# Tuning a minibinder against a Bradyrhizobium DUF1488 protein

The binder covers a patch of the target made of exposed β-strand faces and neighbouring loops, with aromatic, small polar and charged side chains lying close together. The target is a DUF1488 domain-containing protein from Bradyrhizobium, possibly just one domain of it, and the binder is a helical miniprotein of 89 residues. Every structure and outcome described here is a computational prediction, not a measurement.

Target sequence: MIEFPNHSRSYDQTRRAVRFWGHDSAIEASFFIDEGALKRIQPDARPDESGFLNAFDSNRDAICAAAARIYVRGSRGSYNLVAANF

Starting binder: DEEVEKAIEELISIVERKIYRDLRILDYLQNNPPEAVDFDEVRSMAEDDPEVKDMKNPESAFRYFEEKVKNDLDYLIALLEALRREAAQ

Here is the predicted structure of the unmutated complex.
């Protein structure tokens, strides 16, 4: 089962998304949630890096639950959460 | 129980090795000008991490490994706490 035991996250300007990580035992899974999804979750989010990071932090549980739903054990690479996942 | 403690200890060892590996990559990236970075060397040190397969930008690579190390350190702390709770039972 994938877990999100930490609060590490960062804004990736190239992808225009917040990166965060999940752990399935020794397997690390990298996730992105794009600005569109963050705006859907929190419509009053400021449209800058700190605003999107704050929106992520304020909605972490819902975002991690969505990430767990799209996670596939054994798949490599990163996962993308978009507005349709919410 | 001893099996749970052993499993946690094995995870801790794996995470520690990943952190040290990635710190060596960060040191390499920090100590070389961007035009001198050899991405075949970075991919080799990263043991074919699929996130680095097509990386060609040293700044993006540094940010990726920096965030990965931060994440793995937080996980290591969580594992150490889990081990101490298990050992106290």
């Amino acid at each position: 089962m994938i877990e999100f035991p930490n609060h590490s996250r960062s804004y990736d300007q190239t992808r225009r998304a917040v990166r965060f990580w999940g752990h399935d035992s020794a397997i690390e899974a990298s996730f992105f949630i794009d600005e569109g999804a963050l705006k859907r979750i929190q419509p009053d989010a400021r449209p800058d890096e700190s605003g999107f990071l704050n929106a992520f932090d304020s909605n972490r549980d819902a975002i991690c639950a969505a990430a767990a739903r799209i996670y596939v054990r054994g798949s490599r690479g990163s996962y993308n959460l978009v507005a349709a996942n919410f | 129980d001893e099996e749970v403690e052993k499993a946690i200890e094995e995870l801790i060892s794996i995470v520690e090795r990943k952190i040290y590996r990635d710190l060596r990559i960060l040191d390499y990236l920090q100590n070389n000008p961007p035009e001198a970075v050899d991405f075949d060397e970075v991919r080799s040190m990263a043991e074919d991490d699929p996130e680095v397969k097509d990386m060609k930008n040293p700044e993006s690579a540094f940010r990726y490994f920096e965030e990965k190390v931060k994440n793995d350190l937080d996980y290591l702390i969580a594992l150490l706490e889990a081990l101490r709770r298990e050992a106290a039972q």

At the start, the binder's helix 3 supplies most of the interface, running past target W21, H23 and the N-terminal loop. Helix 1 meets the target loop at S25 and A26, and binder loop residue E51 pairs with target R19.

Each round mutates the parent, meaning the best design so far, and is compared with it. Target residues are always labelled as such; all others belong to the binder.

## Round 1: E51→H/N71→Q

E51→H/N71→Q underperforms in silico. In the parent, E51 forms a salt bridge with target R19, while N71 on helix 3 hydrogen-bonds to target N6 and H23 and rests against target W21. The variant cannot be placed reliably, so its contacts are unknown. Histidine gives up the negative charge and glutamine needs more room than asparagine; either could be responsible. The parent stays.

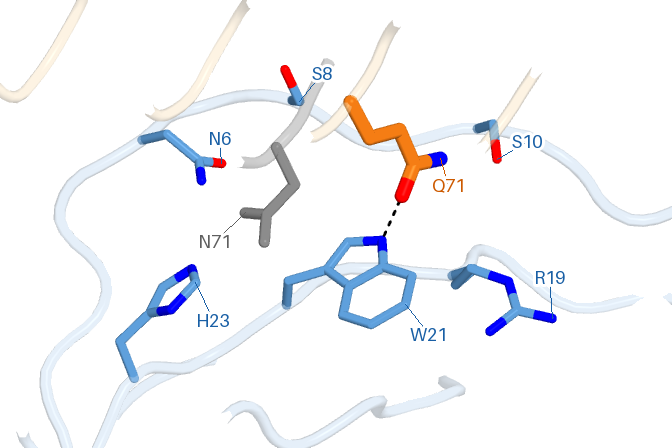
N71→Q near target N6, W21 and H23, with the old side chain in gray, the new one in orange and target residues in blue. The close-ups each come from a single predicted structure, whose polar contacts are dashed; the discussion ignores those that don't recur across predictions.

## Round 2: L11→A

L11→A leaves predicted binding about the same. Leucine on helix 1 touches target S25 and A26, whereas alanine reaches only target A26. Elsewhere, E51 gains hydrogen bonds to target W21 and S30 but also approaches the like-charged target E28. These shifts may offset the lost packing. The mutation is not kept.

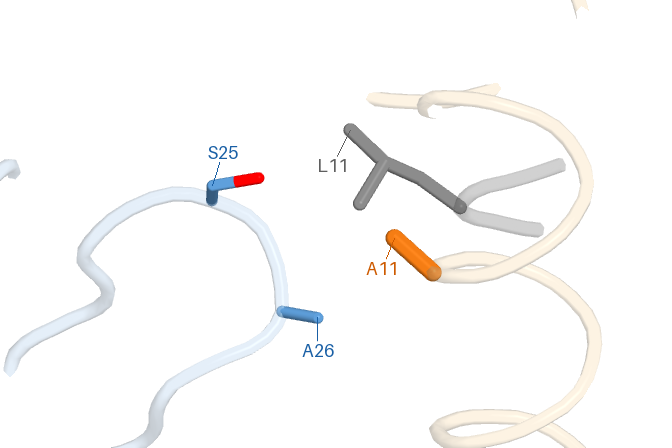
L11→A beside target S25 and A26.

## Round 3: D48→Y/Y75→L

With D48→Y/Y75→L, the design falls far behind in the prediction. Loop residue D48 only grazes target R76, but Y75 on helix 3 lies against target P5 and H23 and hydrogen-bonds to the backbone of target S25. No dependable pose emerges for the variant. Leucine has neither the ring nor the hydroxyl, which makes it the likelier culprit, though the new tyrosine at 48 may contribute. Both mutations are dropped.

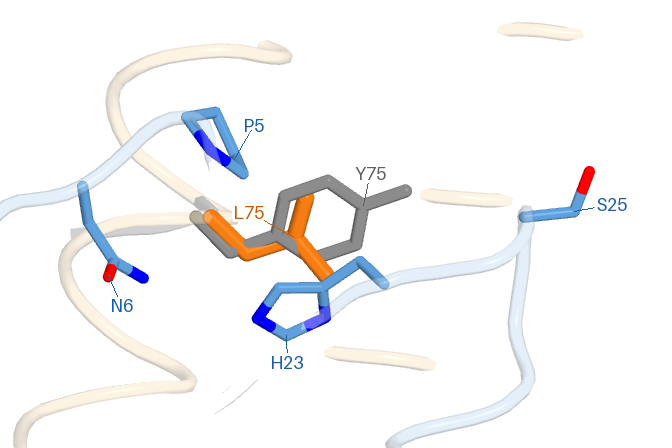
Y75→L laid onto the parent's pose, near target P5, H23 and S25.

## Round 4: K18→R

K18→R makes no clear difference in silico. Arginine keeps the lysine's hydrogen bond from helix 1 to the backbone of target A26 and also lies against target E28, forming a salt bridge. Meanwhile, E67 loses contact with target S10. An attractive new charge pair need not improve the whole interface, and the parent keeps its lysine.

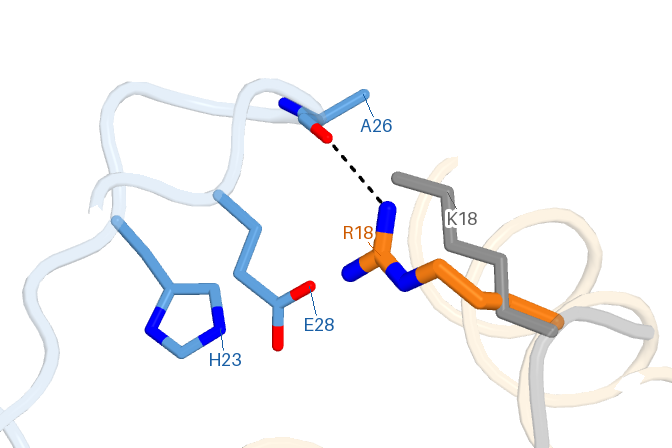
K18→R with target H23, A26 and E28.

## Round 5: K18→Y/Y75→I

Predicted binding is much weaker with K18→Y/Y75→I, and the complex has no trustworthy pose. Position 18 loses the amine that bonded to the backbone of target A26, and position 75 again loses the ring and hydroxyl that served target P5, H23 and S25. Both large losses so far remove Y75, suggesting that an aliphatic side chain is a poor substitute, but each includes a second mutation. The parent is unchanged.

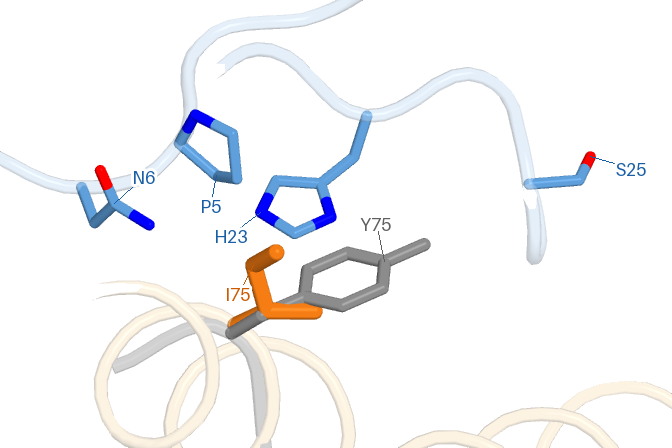
Y75→I overlaid on the parent's pose, with target P5, H23 and S25.

## Round 6: A78→P

A78→P is expected to hurt badly. Alanine merely brushes target P5, yet the proline variant cannot be docked with confidence. The likely reason lies in the backbone: proline has no amide hydrogen to donate within a helix, and a kink here could displace nearby D74 and Y75. Alanine stays.

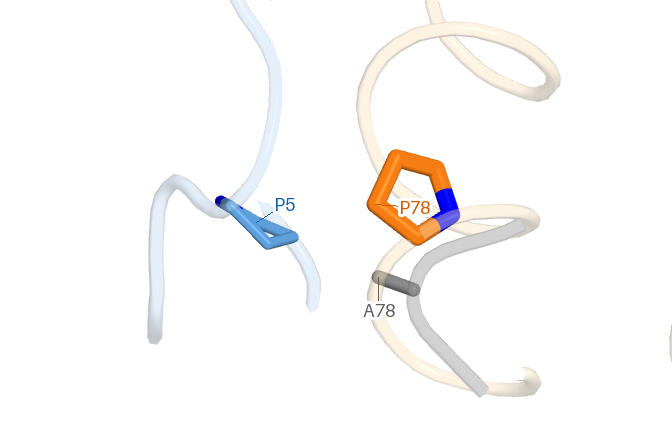
A78→P laid onto the parent's pose, next to target P5.

## Round 7: D54→E/N71→A

D54→E/N71→A outperforms the parent in silico. Loop position 54 makes no lasting target contact with either side chain. At 71, alanine gives up the hydrogen bonds to target N6 and H23, nestles against target N6 and W21, and makes a backbone hydrogen bond to target S8. A smaller side chain may let helix 3 sit more snugly, although the two mutations are not tested separately. Both go into the new parent.

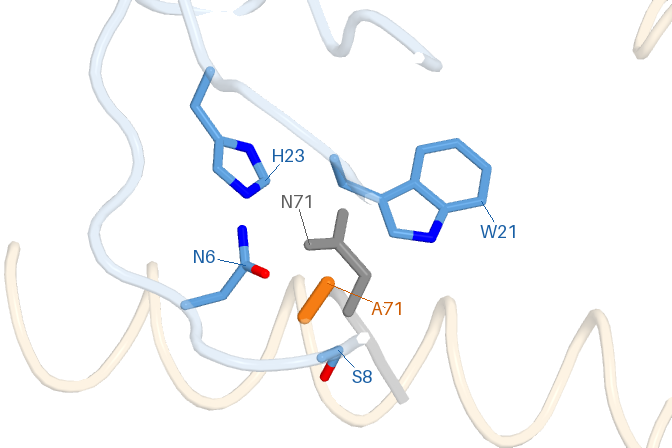
N71→A among target N6, S8, W21 and H23.

## Round 8: E41→K

E41→K brings a predicted loss. This helix 2 position has no persistent contact with the target before or after. Elsewhere, E67 gains a hydrogen bond to target S8 while A71 loses its backbone bond to that residue. The charge reversal might act through the binder's own fold or overall charge, but the contacts do not explain the result. Glutamate is retained.

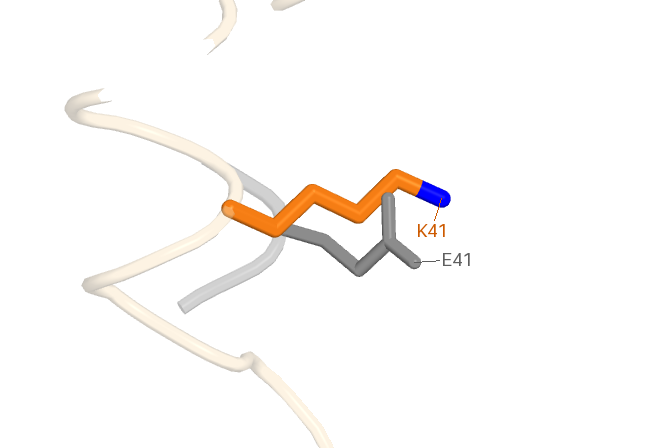
E41→K, with no target residue close enough to be drawn.

## Round 9: L11→A

On the current parent, L11→A comes out behind in the prediction. As in round 2, alanine keeps contact with target A26 and loses target S25. This time more goes with it: I14 leaves target A26, and K18 and D74 lose their hydrogen bonds to the backbones of target A26 and H7, respectively. Leucine seems to help seat helix 1, to a degree that depends on the rest of the design, and it stays.

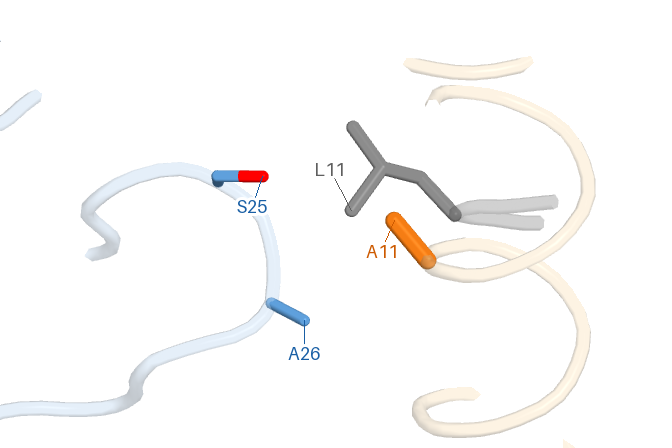
L11→A at the target loop carrying S25 and A26.

## Round 10: A71→S

Predicted binding weakens with A71→S. Serine keeps alanine's contacts with target N6 and W21 and the backbone bond to target S8, and it even restores hydrogen bonds to target N6 and H23. Those bonds may not repay the cost of stripping water from a hydroxyl, and serine also favors a helix less than alanine does. A longer set of contacts is not necessarily a better one. A71 remains.

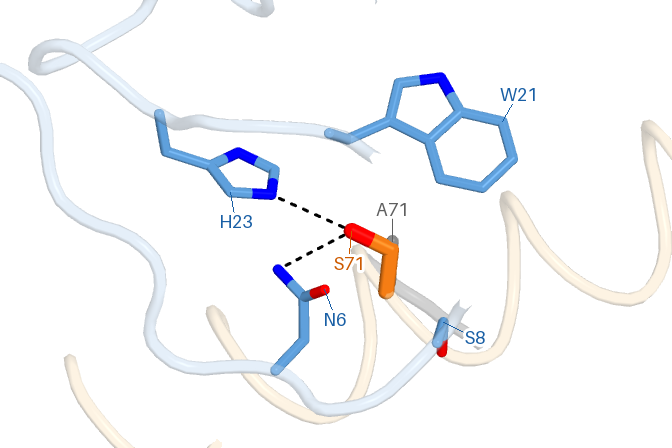
A71→S near target N6, S8, W21 and H23.

## Round 11: K18→R

This time K18→R is expected to help. Its own contacts match round 4: the bond to the backbone of target A26 survives, and arginine adds packing and a salt bridge with target E28. Its broad guanidinium group is well suited to serving both partners.

The surroundings respond differently, however. R63 gains a hydrogen bond to the backbone of target Y11 and E67 gains one to target S8, while A71 loses its backbone bond to target S8. The benefit apparently depends on the background, which now includes E54 and A71. R18 is carried forward.

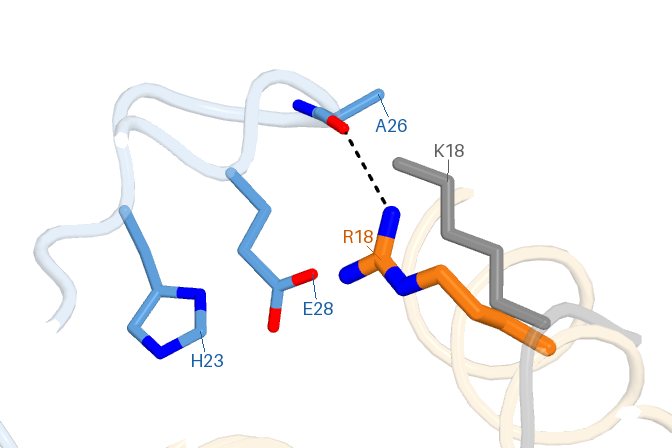
K18→R beside target H23, A26 and E28.

## Round 12: I14→V

I14→V comes out level with the parent in the prediction. Isoleucine on helix 1 sits against target A26, which the shorter valine scarcely reaches, and R63 loses its bond to the backbone of target Y11. Neither contact appears decisive here. With nothing gained, isoleucine stays.

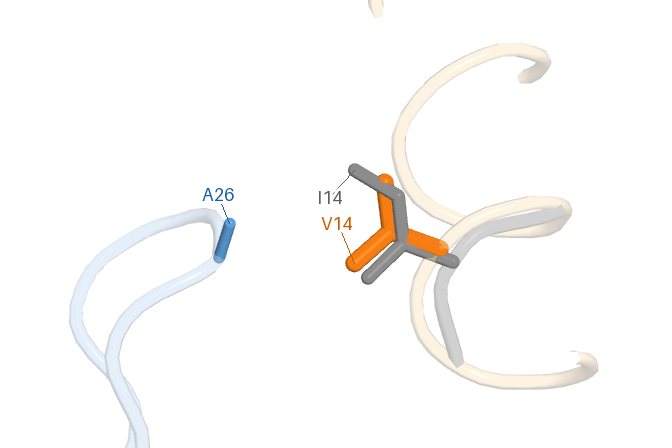
I14→V next to target A26.

## Round 13: D74→Y

D74→Y produces a large predicted loss. Aspartate on helix 3 lies against target N6 and hydrogen-bonds to the backbone of target H7. Tyrosine touches target N6 and S8, but the hydrogen bond is gone. This loop probably suits a compact acceptor that can approach its backbone, and a bulky ring does not replace that. The mutation is discarded.

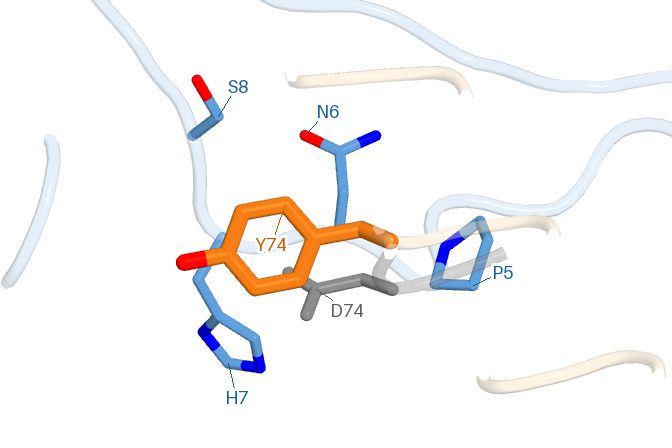
D74→Y along target P5, N6, H7 and S8.

## Round 14: I14→L/E51→M

The pair I14→L/E51→M underperforms in silico. Leucine preserves the contact with target A26. Methionine trades the glutamate's salt bridges with target R15 and R19 for a nonpolar contact with target F32. In addition, E67 loses its hydrogen bonds to target S8, while A71 regains its backbone bond there.

Removing an acid from beside these arginines is the most plausible cause, consistent with round 1, but position 51 is never changed alone. Neither mutation is kept.

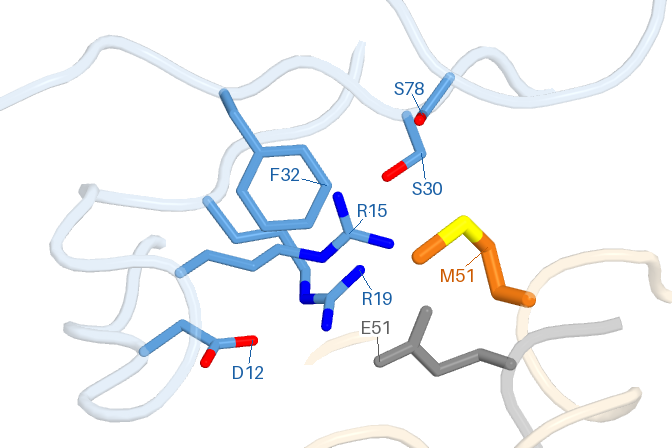
E51→M with target R15, R19 and F32 among the surrounding residues.

## Round 15: A71→L

A71→L underperforms by a wide margin in silico. Alanine fits against target N6 and W21, whereas the leucine variant finds no reliable binding pose. There is probably too little room for its branched side chain. Together with the serine result, this suggests that position 71 does best when both small and nonpolar. The parent stands.

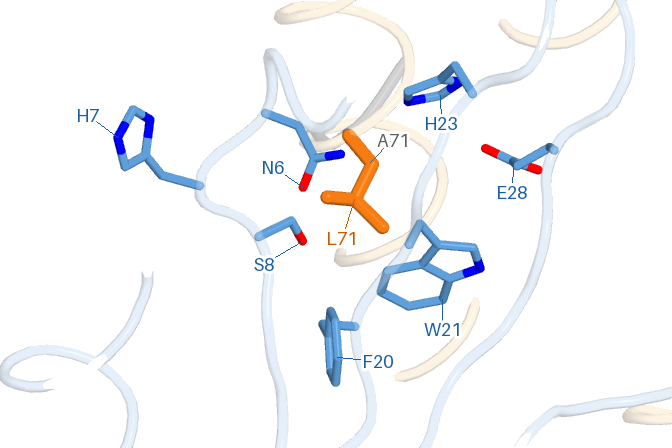
A71→L laid onto the parent's pose, among target N6, W21 and H23.

## Round 16: A82→R

Predicted binding is stronger with A82→R. Alanine, late in helix 3, has no regular target partner, but arginine reaches target E3 and forms a salt bridge. The long, helix-friendly side chain appears to extend the interface at its edge without costing an existing contact. This variant becomes the parent.

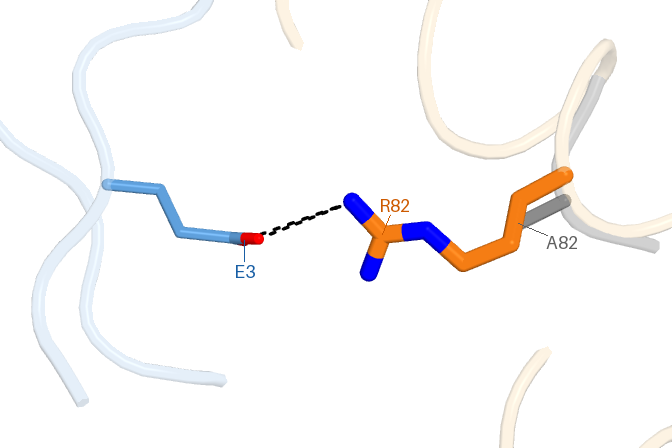
A82→R with target E3.

## Round 17: E67→A

E67→A delivers a predicted gain. Glutamate on helix 3 touches target S10 and hydrogen-bonds to target S8 through both side chain and backbone. Alanine keeps the backbone bond and now meets target W21, while K70 settles against target S8. Much as at position 71, one helical turn away, removing a polar side chain may allow a closer fit and avoid the cost of shielding it from water. The mutation is kept.

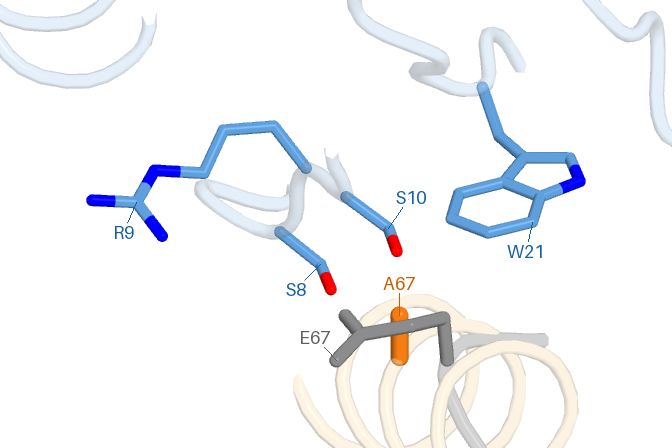
E67→A near target S8, S10 and W21.

## The best design

The best design carries K18→R/D54→E/E67→A/N71→A/A82→R. It comes out far ahead of the starting binder in the prediction, and its interface is modelled with confidence.

Final binder: DEEVEKAIEELISIVERRIYRDLRILDYLQNNPPEAVDFDEVRSMAEDDPEVKEMKNPESAFRYFEAKVKADLDYLIALLERLRREAAQ

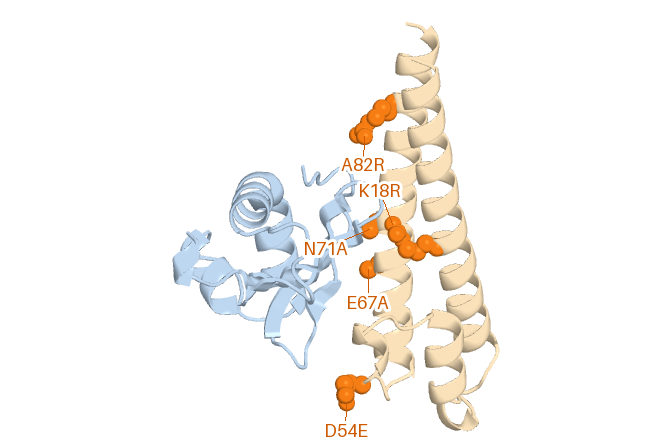
The final complex, with the target in pale blue, the binder in pale orange and side chains that differ from the start as orange spheres.

## What this target wants from a binder

The predictions favor an intact helix 3 with small nonpolar side chains facing target W21: alanine at 67 and 71, alongside Y64 and K68, which also touch that ring but were not varied. At the target's N-terminal loop they favor a compact acceptor, D74, and probably the ring and hydroxyl of Y75, which also reaches target H23 and S25.

On helix 1, L11 is the safer choice against target S25 and A26, while position 14 tolerates valine as well as isoleucine. Around this core, the predictions favor complementary charges: R18 for target E28, R82 for target E3 and probably E51 for target R15 and R19.

They disfavor bulk at 71 or 74, serine at 71, proline at 78 and lysine at 41. Finally, the same mutation can fare differently on different parents, as it does at 11 and 18, so a neutral result deserves another look once the interface has changed.